Student: The target is signal peptidase I from Pseudoalteromonas, with this sequence: MKFRIILLIFSITLFTTSCDAASGGKLEALTENMLPAIPVGSKVVIDSKAYTEGEISRGDIVLLSPSHNKSSFIITRIVGLPGETIEIKGESVFINGEELVENYAYYNNSRNAVVNDVMPTRIQPEMYYVLGDNRYNSFDSRRFGAVSKTDINGKVVKIEK

The starting minibinder is: MELTLEEALEVILELLKDDPELAEWFKEEFQFLPEESKQKFRKAAEYYVETGEWAYEDENGEIVRPLGVNVN

A model of the two together, with the target as the first chain:
């Protein structure tokens, strides 16, 4: 089993010459972390150059690549901006001590997930705090902290449901 | 050759090995995914094993790339 899988993956990586990155294809959301804004099965369009000259705004939905390697992508929402203090108490998010109105946030704990409060946390320069819209089912800054701008690979500019 | 869902998950976890917190979260999340999503991840894992690309061909022959895993 594991030996078979490892051999197959190793063989594929040695076939570098056949990567005609046709590059075509649509990105498809298969997880529930951005429900209800991004239903499972939706296709998303990413502007990979949105932030080359433009600024990252609160509320943007972004393609995030965790640092150190590009083998994983997360679709998530910018909630905390550089220099702000974010705090999460229950189902309320506070920015600089004021409750943030979040019309996109979805709170459904039917899976009995354990989600801890977040103590007031200063977001460092050029760092962003991200949260999935589906607050009880998301891998986001509550687990890995704020992320740098360099980990943000683009902006979701269209959702094709 | 067709992978089982368990084998497909193992391919995905190997692709995520350098991000162990994400890999562990995905392992649990996978169990709760809609059946259609599980099958699409399985197809992408099969396509990756065969071609080295993270994608699958849909029934119209279009290339579709599931988010969550990317091997660029």
């Amino acid at each position: 089993m594991k030996f078979r899988i490892i051999l197959l993956i190793f063989s594929i990586t040695l076939f570098t010459t056949s990567c005609d990155a046709a590059s075509g294809g649509k990105l498809e959301a298969l997880t529930e972390n951005m429900l209800p804004a991004i239903p499972v099965g939706s296709k998303v369009v990413i502007d990979s150059k949105a932030y080359t000259e433009g600024e990252i705004s609160r509320g943007d939905i972004v393609l995030l690549s965790p640092s150190h390697n590009k083998s994983s992508f997360i679709i998530t929402r910018i909630v905390g901006l550089p220099g702000e203090t974010i705090e999460i108490k229950g189902e309320s998010v506070f920015i600089n001590g004021e409750e943030l109105v979040e019309n996109y946030a979805y709170y459904n704990n039917s899976r009995n997930a354990v989600v801890n409060d977040v103590m007031p946390t200063r977001i460092q320069p050029e760092m962003y705090y991200v949260l999935g819209d589906n607050r009880y089912n998301s891998f986001d800054s509550r687990r890995f902290g704020a992320v740098s701008k360099t980990d943000i690979n683009g902006k979701v500019v269209k959702i094709e449901k | 050759m067709e992978l089982t869902l368990e084998e497909a998950l193992e391919v995905i976890l190997e692709l995520l090995k350098d991000d162990p917190e994400l890999a562990e979260w995905f392992k649990e999340e996978f169990q709760f995914l809609p059946e259609e999503s599980k099958q699409k991840f399985r197809k992408a894992a099969e396509y990756y094993v065969e071609t080295g690309e993270w994608a699958y061909e849909d029934e119209n022959g279009e290339i579709v790339r599931p988010l969550g895993v990317n091997v660029n």

All structures and effects discussed here come from computational prediction, not measurement, and real binding may differ.

In the first trial, what does R65D do?

Tutor: Predicted binding is greatly reduced. Arg65, on the binder's second strand, makes backbone hydrogen bonds with the target's Lys26 and Glu28 and also bonds to its Gly24 backbone. Of these, aspartate keeps only the Glu28 bond. The binder shifts and its Ile63 also loses the target's Lys26, suggesting that the strand pairing loosens. The starting design remains the reference.

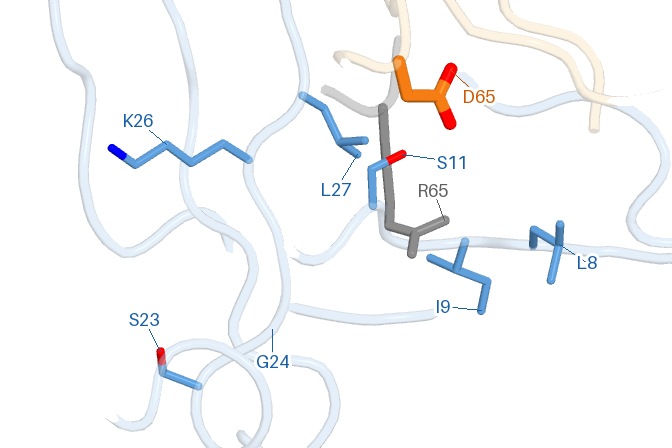
R65D near target Gly24, Lys26 and Leu27, with the old side chain gray, the new one orange and target residues blue. These views use one predicted model apiece and draw its polar contacts as dashes; the text follows the consensus of the predictions, so the two can differ.

Student: What about L33Q/R65Y?

Tutor: This pair greatly reduces predicted binding. The binder's loop residue Leu33 rests against target Thr31, which glutamine only grazes. Tyr65 preserves both backbone bonds, but gives up the target's Gly24 and Leu27 to lie against Gly25 and Lys26. Either replacement could be responsible.

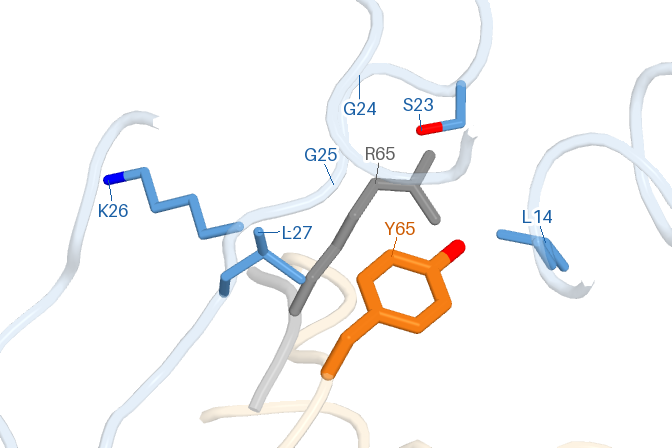
R65Y beside target Gly24, Gly25, Lys26 and Leu27.

Student: And K40Y, in the binder's third helix?

Tutor: Predicted binding is sharply reduced. The binder's Lys40 forms a salt bridge with target Glu28 and touches Leu30. Tyrosine cannot supply that positive charge, a plausible cause, but its placement is too uncertain to describe new contacts.

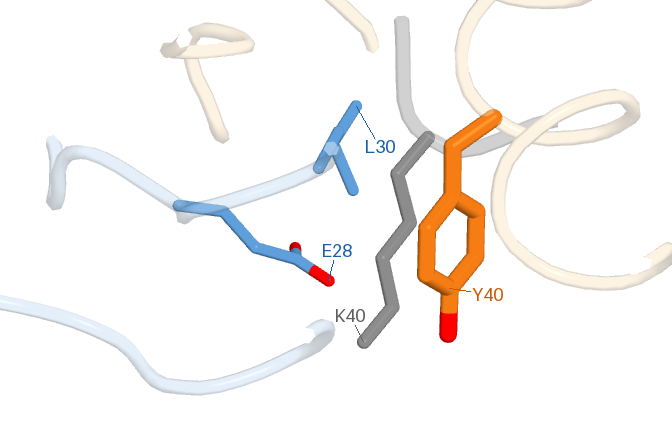
K40Y with target Glu28 and Leu30.

Student: How does P66H/L67H fare?

Tutor: Predicted binding is reduced. The binder's Pro66 lies against target Leu30, while Leu67, just past the strand, contacts target Leu27, Glu28, Ala29 and Ile75. In a shifted pose, the histidines meet the target's Leu27 and Thr17 instead. The binder's tail gains backbone bonds, apparently too little to offset the lost hydrophobic packing.

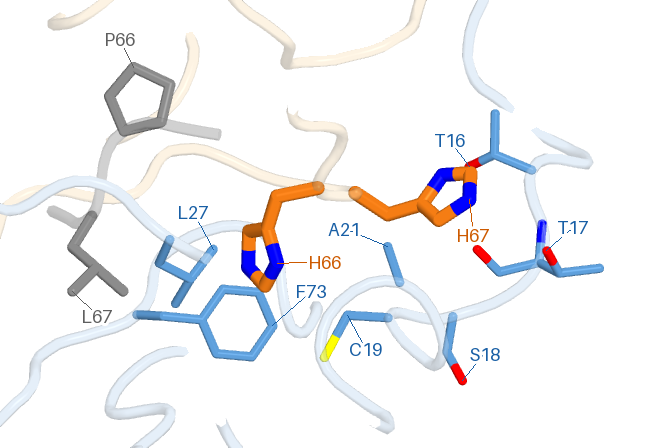
P66H/L67H near target Thr17, Leu27 and Phe73.

Student: What happens with W25L/V69L?

Tutor: The result is greatly reduced predicted binding. Trp25, in the binder's second helix, spans target Ser138, Phe139 and Arg143, whereas the smaller leucine reaches only Phe139. Binder position 69 makes little contact either way, and the pose moves. Losing the broad ring may matter, though this pair cannot isolate it.

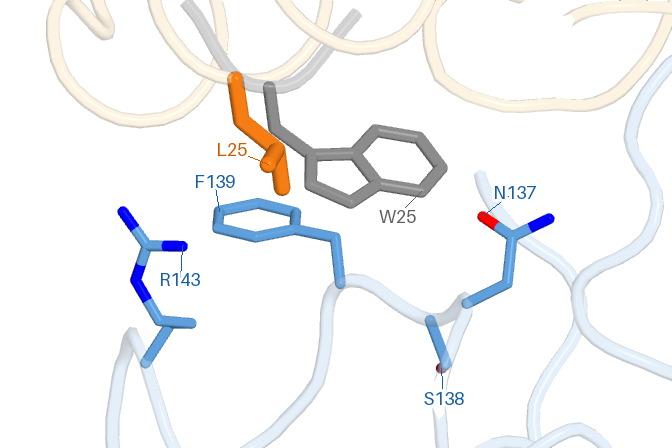
W25L facing target Ser138, Phe139 and Arg143.

Student: And K40R/L67E?

Tutor: Predicted binding is heavily reduced. The binder's Arg40 retains the salt bridge to target Glu28. Glu67 gains a hydrogen bond to target Thr31 but loses Leu27, and the shifted binder drops its backbone bonds to target Lys26. A charge among hydrophobic neighbours is probably costly, although arginine may contribute too.

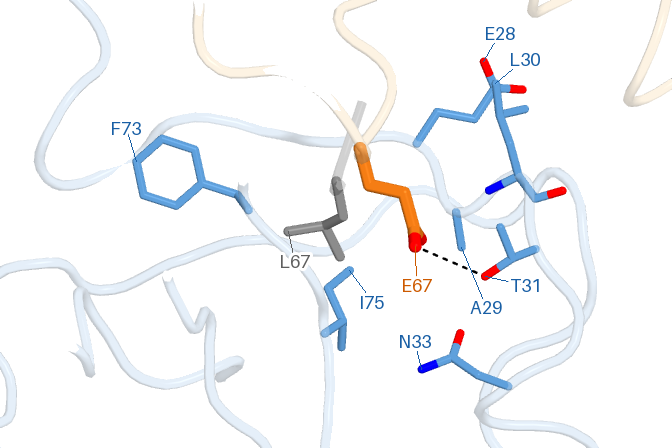
L67E among target Glu28, Ala29, Thr31 and Ile75.

Student: What does F32D do in the second helix?

Tutor: Predicted binding is essentially unchanged. The binder's Phe32 leans on target Arg111, and aspartate maintains that contact while adding a hydrogen bond through the backbone. Its negative charge may suit arginine about as well as an aromatic face does. The reference keeps phenylalanine.

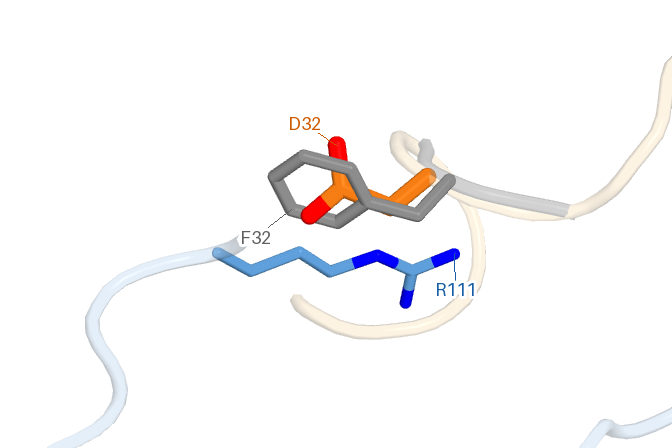
F32D next to target Arg111.

Student: How about E50L/L67A?

Tutor: Together they reduce predicted binding. Position 50, in the binder's third helix, has no lasting target contact with either side chain. Ala67 keeps the backbone bond to target Glu28 and still reaches Leu27 and Ile75, but loses Ala29, and the pose shifts. Alanine may underfill this patch, though an indirect effect of Leu50 is possible.

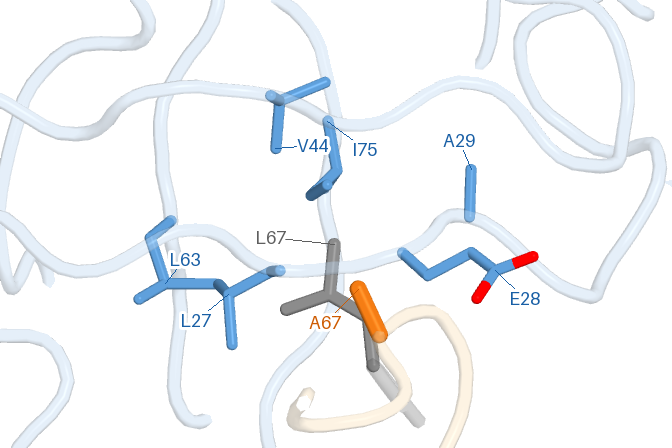
L67A with target Leu27, Glu28, Ala29 and Ile75.

Student: What comes of F41Y/N70F?

Tutor: Predicted binding is improved, and this design becomes the reference. In the binder's third helix, Phe41 touches target Leu30 and Thr31, while tyrosine keeps only Leu30. In the tail, Asn70 has a backbone bond to target Ser71 and contacts Phe73, while phenylalanine only brushes that stretch. These contacts do not explain the gain, and neither replacement can be credited alone.

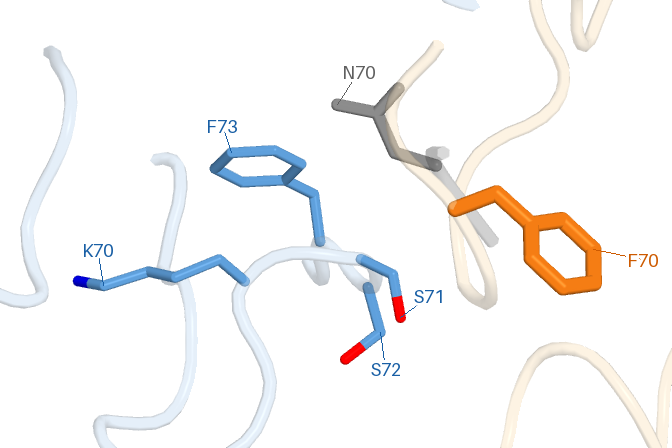
N70F alongside target Ser71, Ser72 and Phe73.

Student: From there, what does E29M/Y41L do?

Tutor: It greatly reduces predicted binding. Glu29, in the binder's second helix, has a salt bridge to target Arg111 and a hydrogen bond to Asn137, despite sitting near the like-charged Glu32. Methionine trades these for contact with target Thr31. Leu41 still touches target Leu30, but binder Leu33 and Ser37 lose packing. The missing polar bonds are a likely factor, though the smaller Leu41 may share the blame.

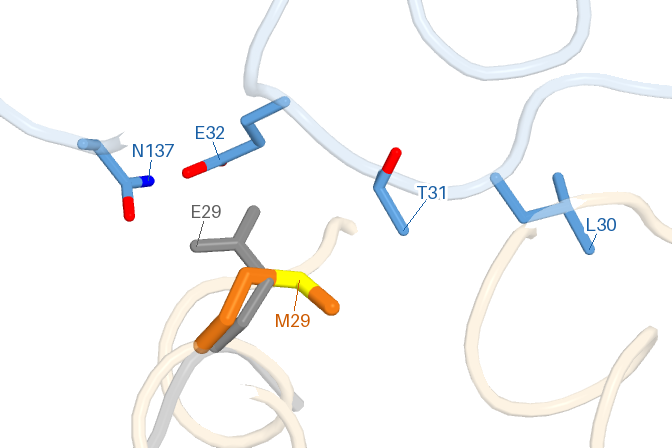
E29M near target Thr31, Glu32 and Asn137.

Student: And R65F/L67H?

Tutor: Predicted binding is again greatly reduced. Phe65 contacts target Leu27 and Phe73, but the backbone bonds to Lys26 and Glu28 disappear. His67 leaves the hydrophobic patch and scarcely reaches target Asp20. The binder shifts, with its Phe70 now against the target's Leu27 and Ile75, which seems a poor substitute for the strand pairing.

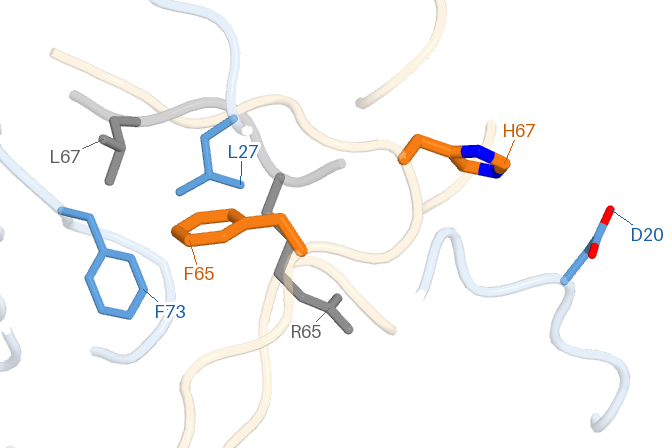
R65F/L67H with target Asp20, Leu27 and Phe73.

Student: What about F32A?

Tutor: Predicted binding is reduced. Alanine hardly reaches target Arg111, where phenylalanine makes firm contact. Since aspartate was tolerated in the earlier reference, this position seems to need some interaction with the arginine, though not necessarily a ring.

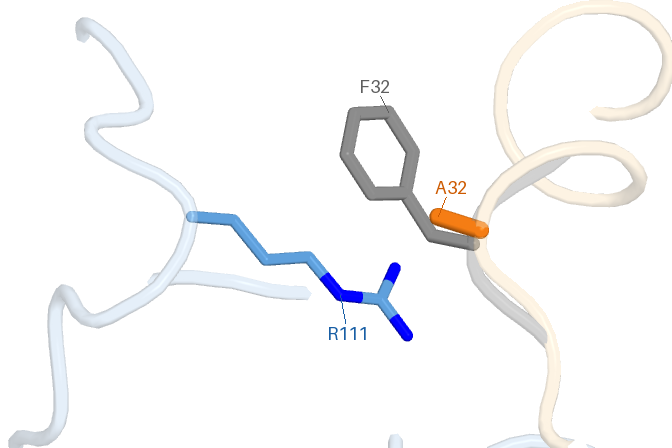
F32A opposite target Arg111.

Student: What does G68P do in the binder's tail?

Tutor: It improves predicted binding and joins the reference. Gly68 has a backbone hydrogen bond with target Phe73, while proline, which lacks an amide hydrogen, only skims Phe73 and Ile74. Elsewhere, binder Asp19 gains hydrogen bonds to target Ser67 and Ser72, and binder Met1 meets target Arg4. Proline may stiffen the tail in a useful shape, but its own contacts do not account for the gain.

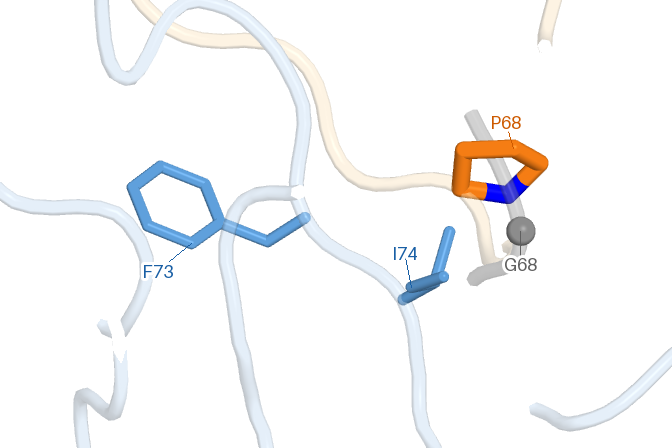
G68P beside target Phe73 and Ile74.

Student: And M1L, at the binder's amino terminus?

Tutor: Predicted binding stays about the same. Leucine loses methionine's contact with target Arg4, while binder Val49 picks up target Ile12 and binder Glu62 forms a salt bridge with target Lys26. The terminal contact looks dispensable, or these gains offset it. Methionine stays.

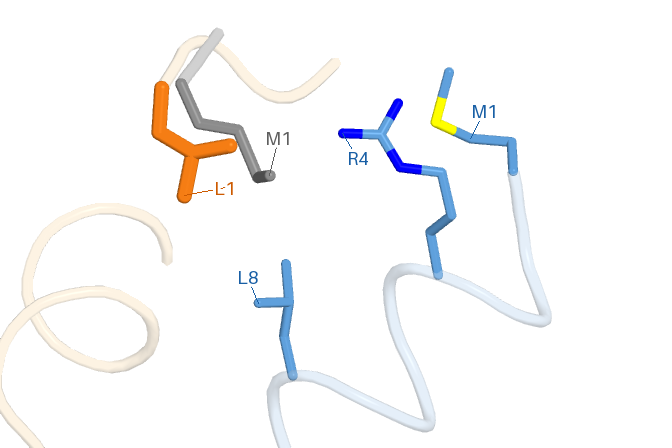
M1L near target Met1, Arg4 and Leu8.

Student: How does W25L/F32Q turn out?

Tutor: Predicted binding is reduced. In this reference, binder Trp25 covers target Thr31, Ser138 and Phe139, whereas leucine touches Phe139 and Arg143. Gln32 hydrogen-bonds to target Arg111 through the backbone but no longer packs against it. Both trials with Leu25 fare worse, hinting that the large ring helps, though each includes a second replacement.

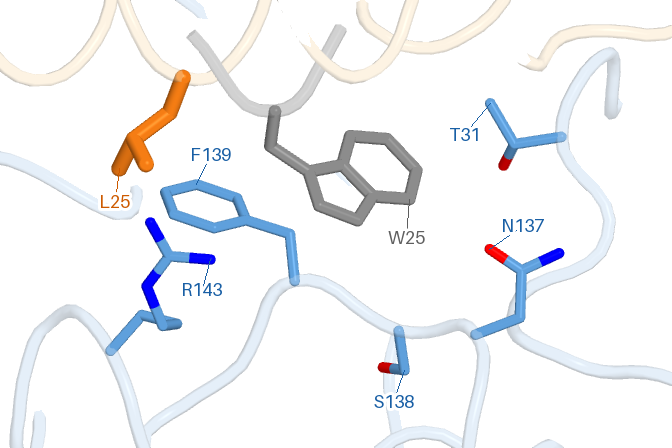
W25L with target Thr31, Ser138, Phe139 and Arg143.

Student: What about I63W?

Tutor: Predicted binding is greatly reduced. Ile63, on the binder's second strand, pairs its backbone with target Lys26, while tryptophan finds no stable contact. The pose shifts, and binder Asp19 and Leu22 lose target Ser72 and Ile74, respectively. The bulky ring probably disturbs the strand's fit.

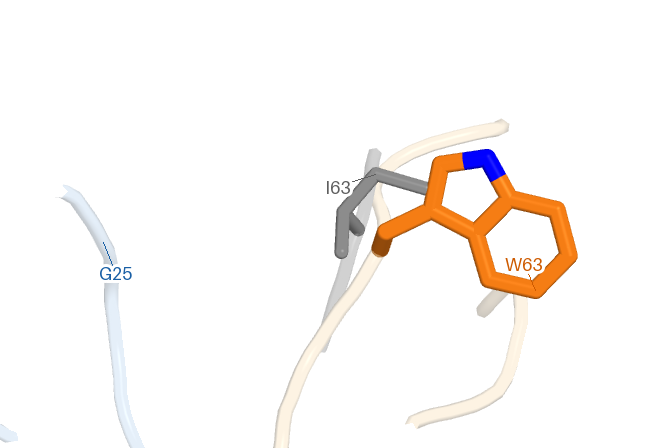
I63W near target Gly25.

Student: Which design is best overall, and what does this target want?

Tutor: The best carries F41Y/G68P/N70F, with a confidently modelled interface and greatly improved predicted binding over the start. Its sequence is: MELTLEEALEVILELLKDDPELAEWFKEEFQFLPEESKQKYRKAAEYYVETGEWAYEDENGEIVRPLPVFVN

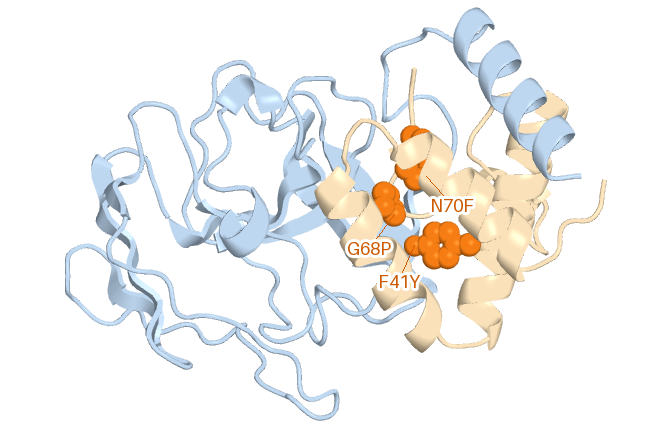
The final complex, with the target pale blue, the binder pale orange and side chains that differ from the start as orange spheres.

Tutor: The predictions favor a binder strand paired with the target's Lys26 to Glu28, keeping binder Ile63 and Arg65, followed by Pro66 against target Leu30 and hydrophobic Leu67 against target Leu27 and Ile75. Around it, they favor a positive side chain at binder position 40 for target Glu28, a negative one at 29 for target Arg111, and a large aromatic at 25 for target Phe139. Binder position 32 accepts phenylalanine or aspartate against target Arg111. The evidence for 25, 29, 66 and 67 comes only from paired replacements.

They also favor binder Pro68, and Tyr41 together with Phe70, for reasons the contacts leave open. They disfavor tryptophan at binder position 63, aspartate at 65, tyrosine at 40 and alanine at 32, and probably aromatics at 65 and small, polar or charged side chains at 67.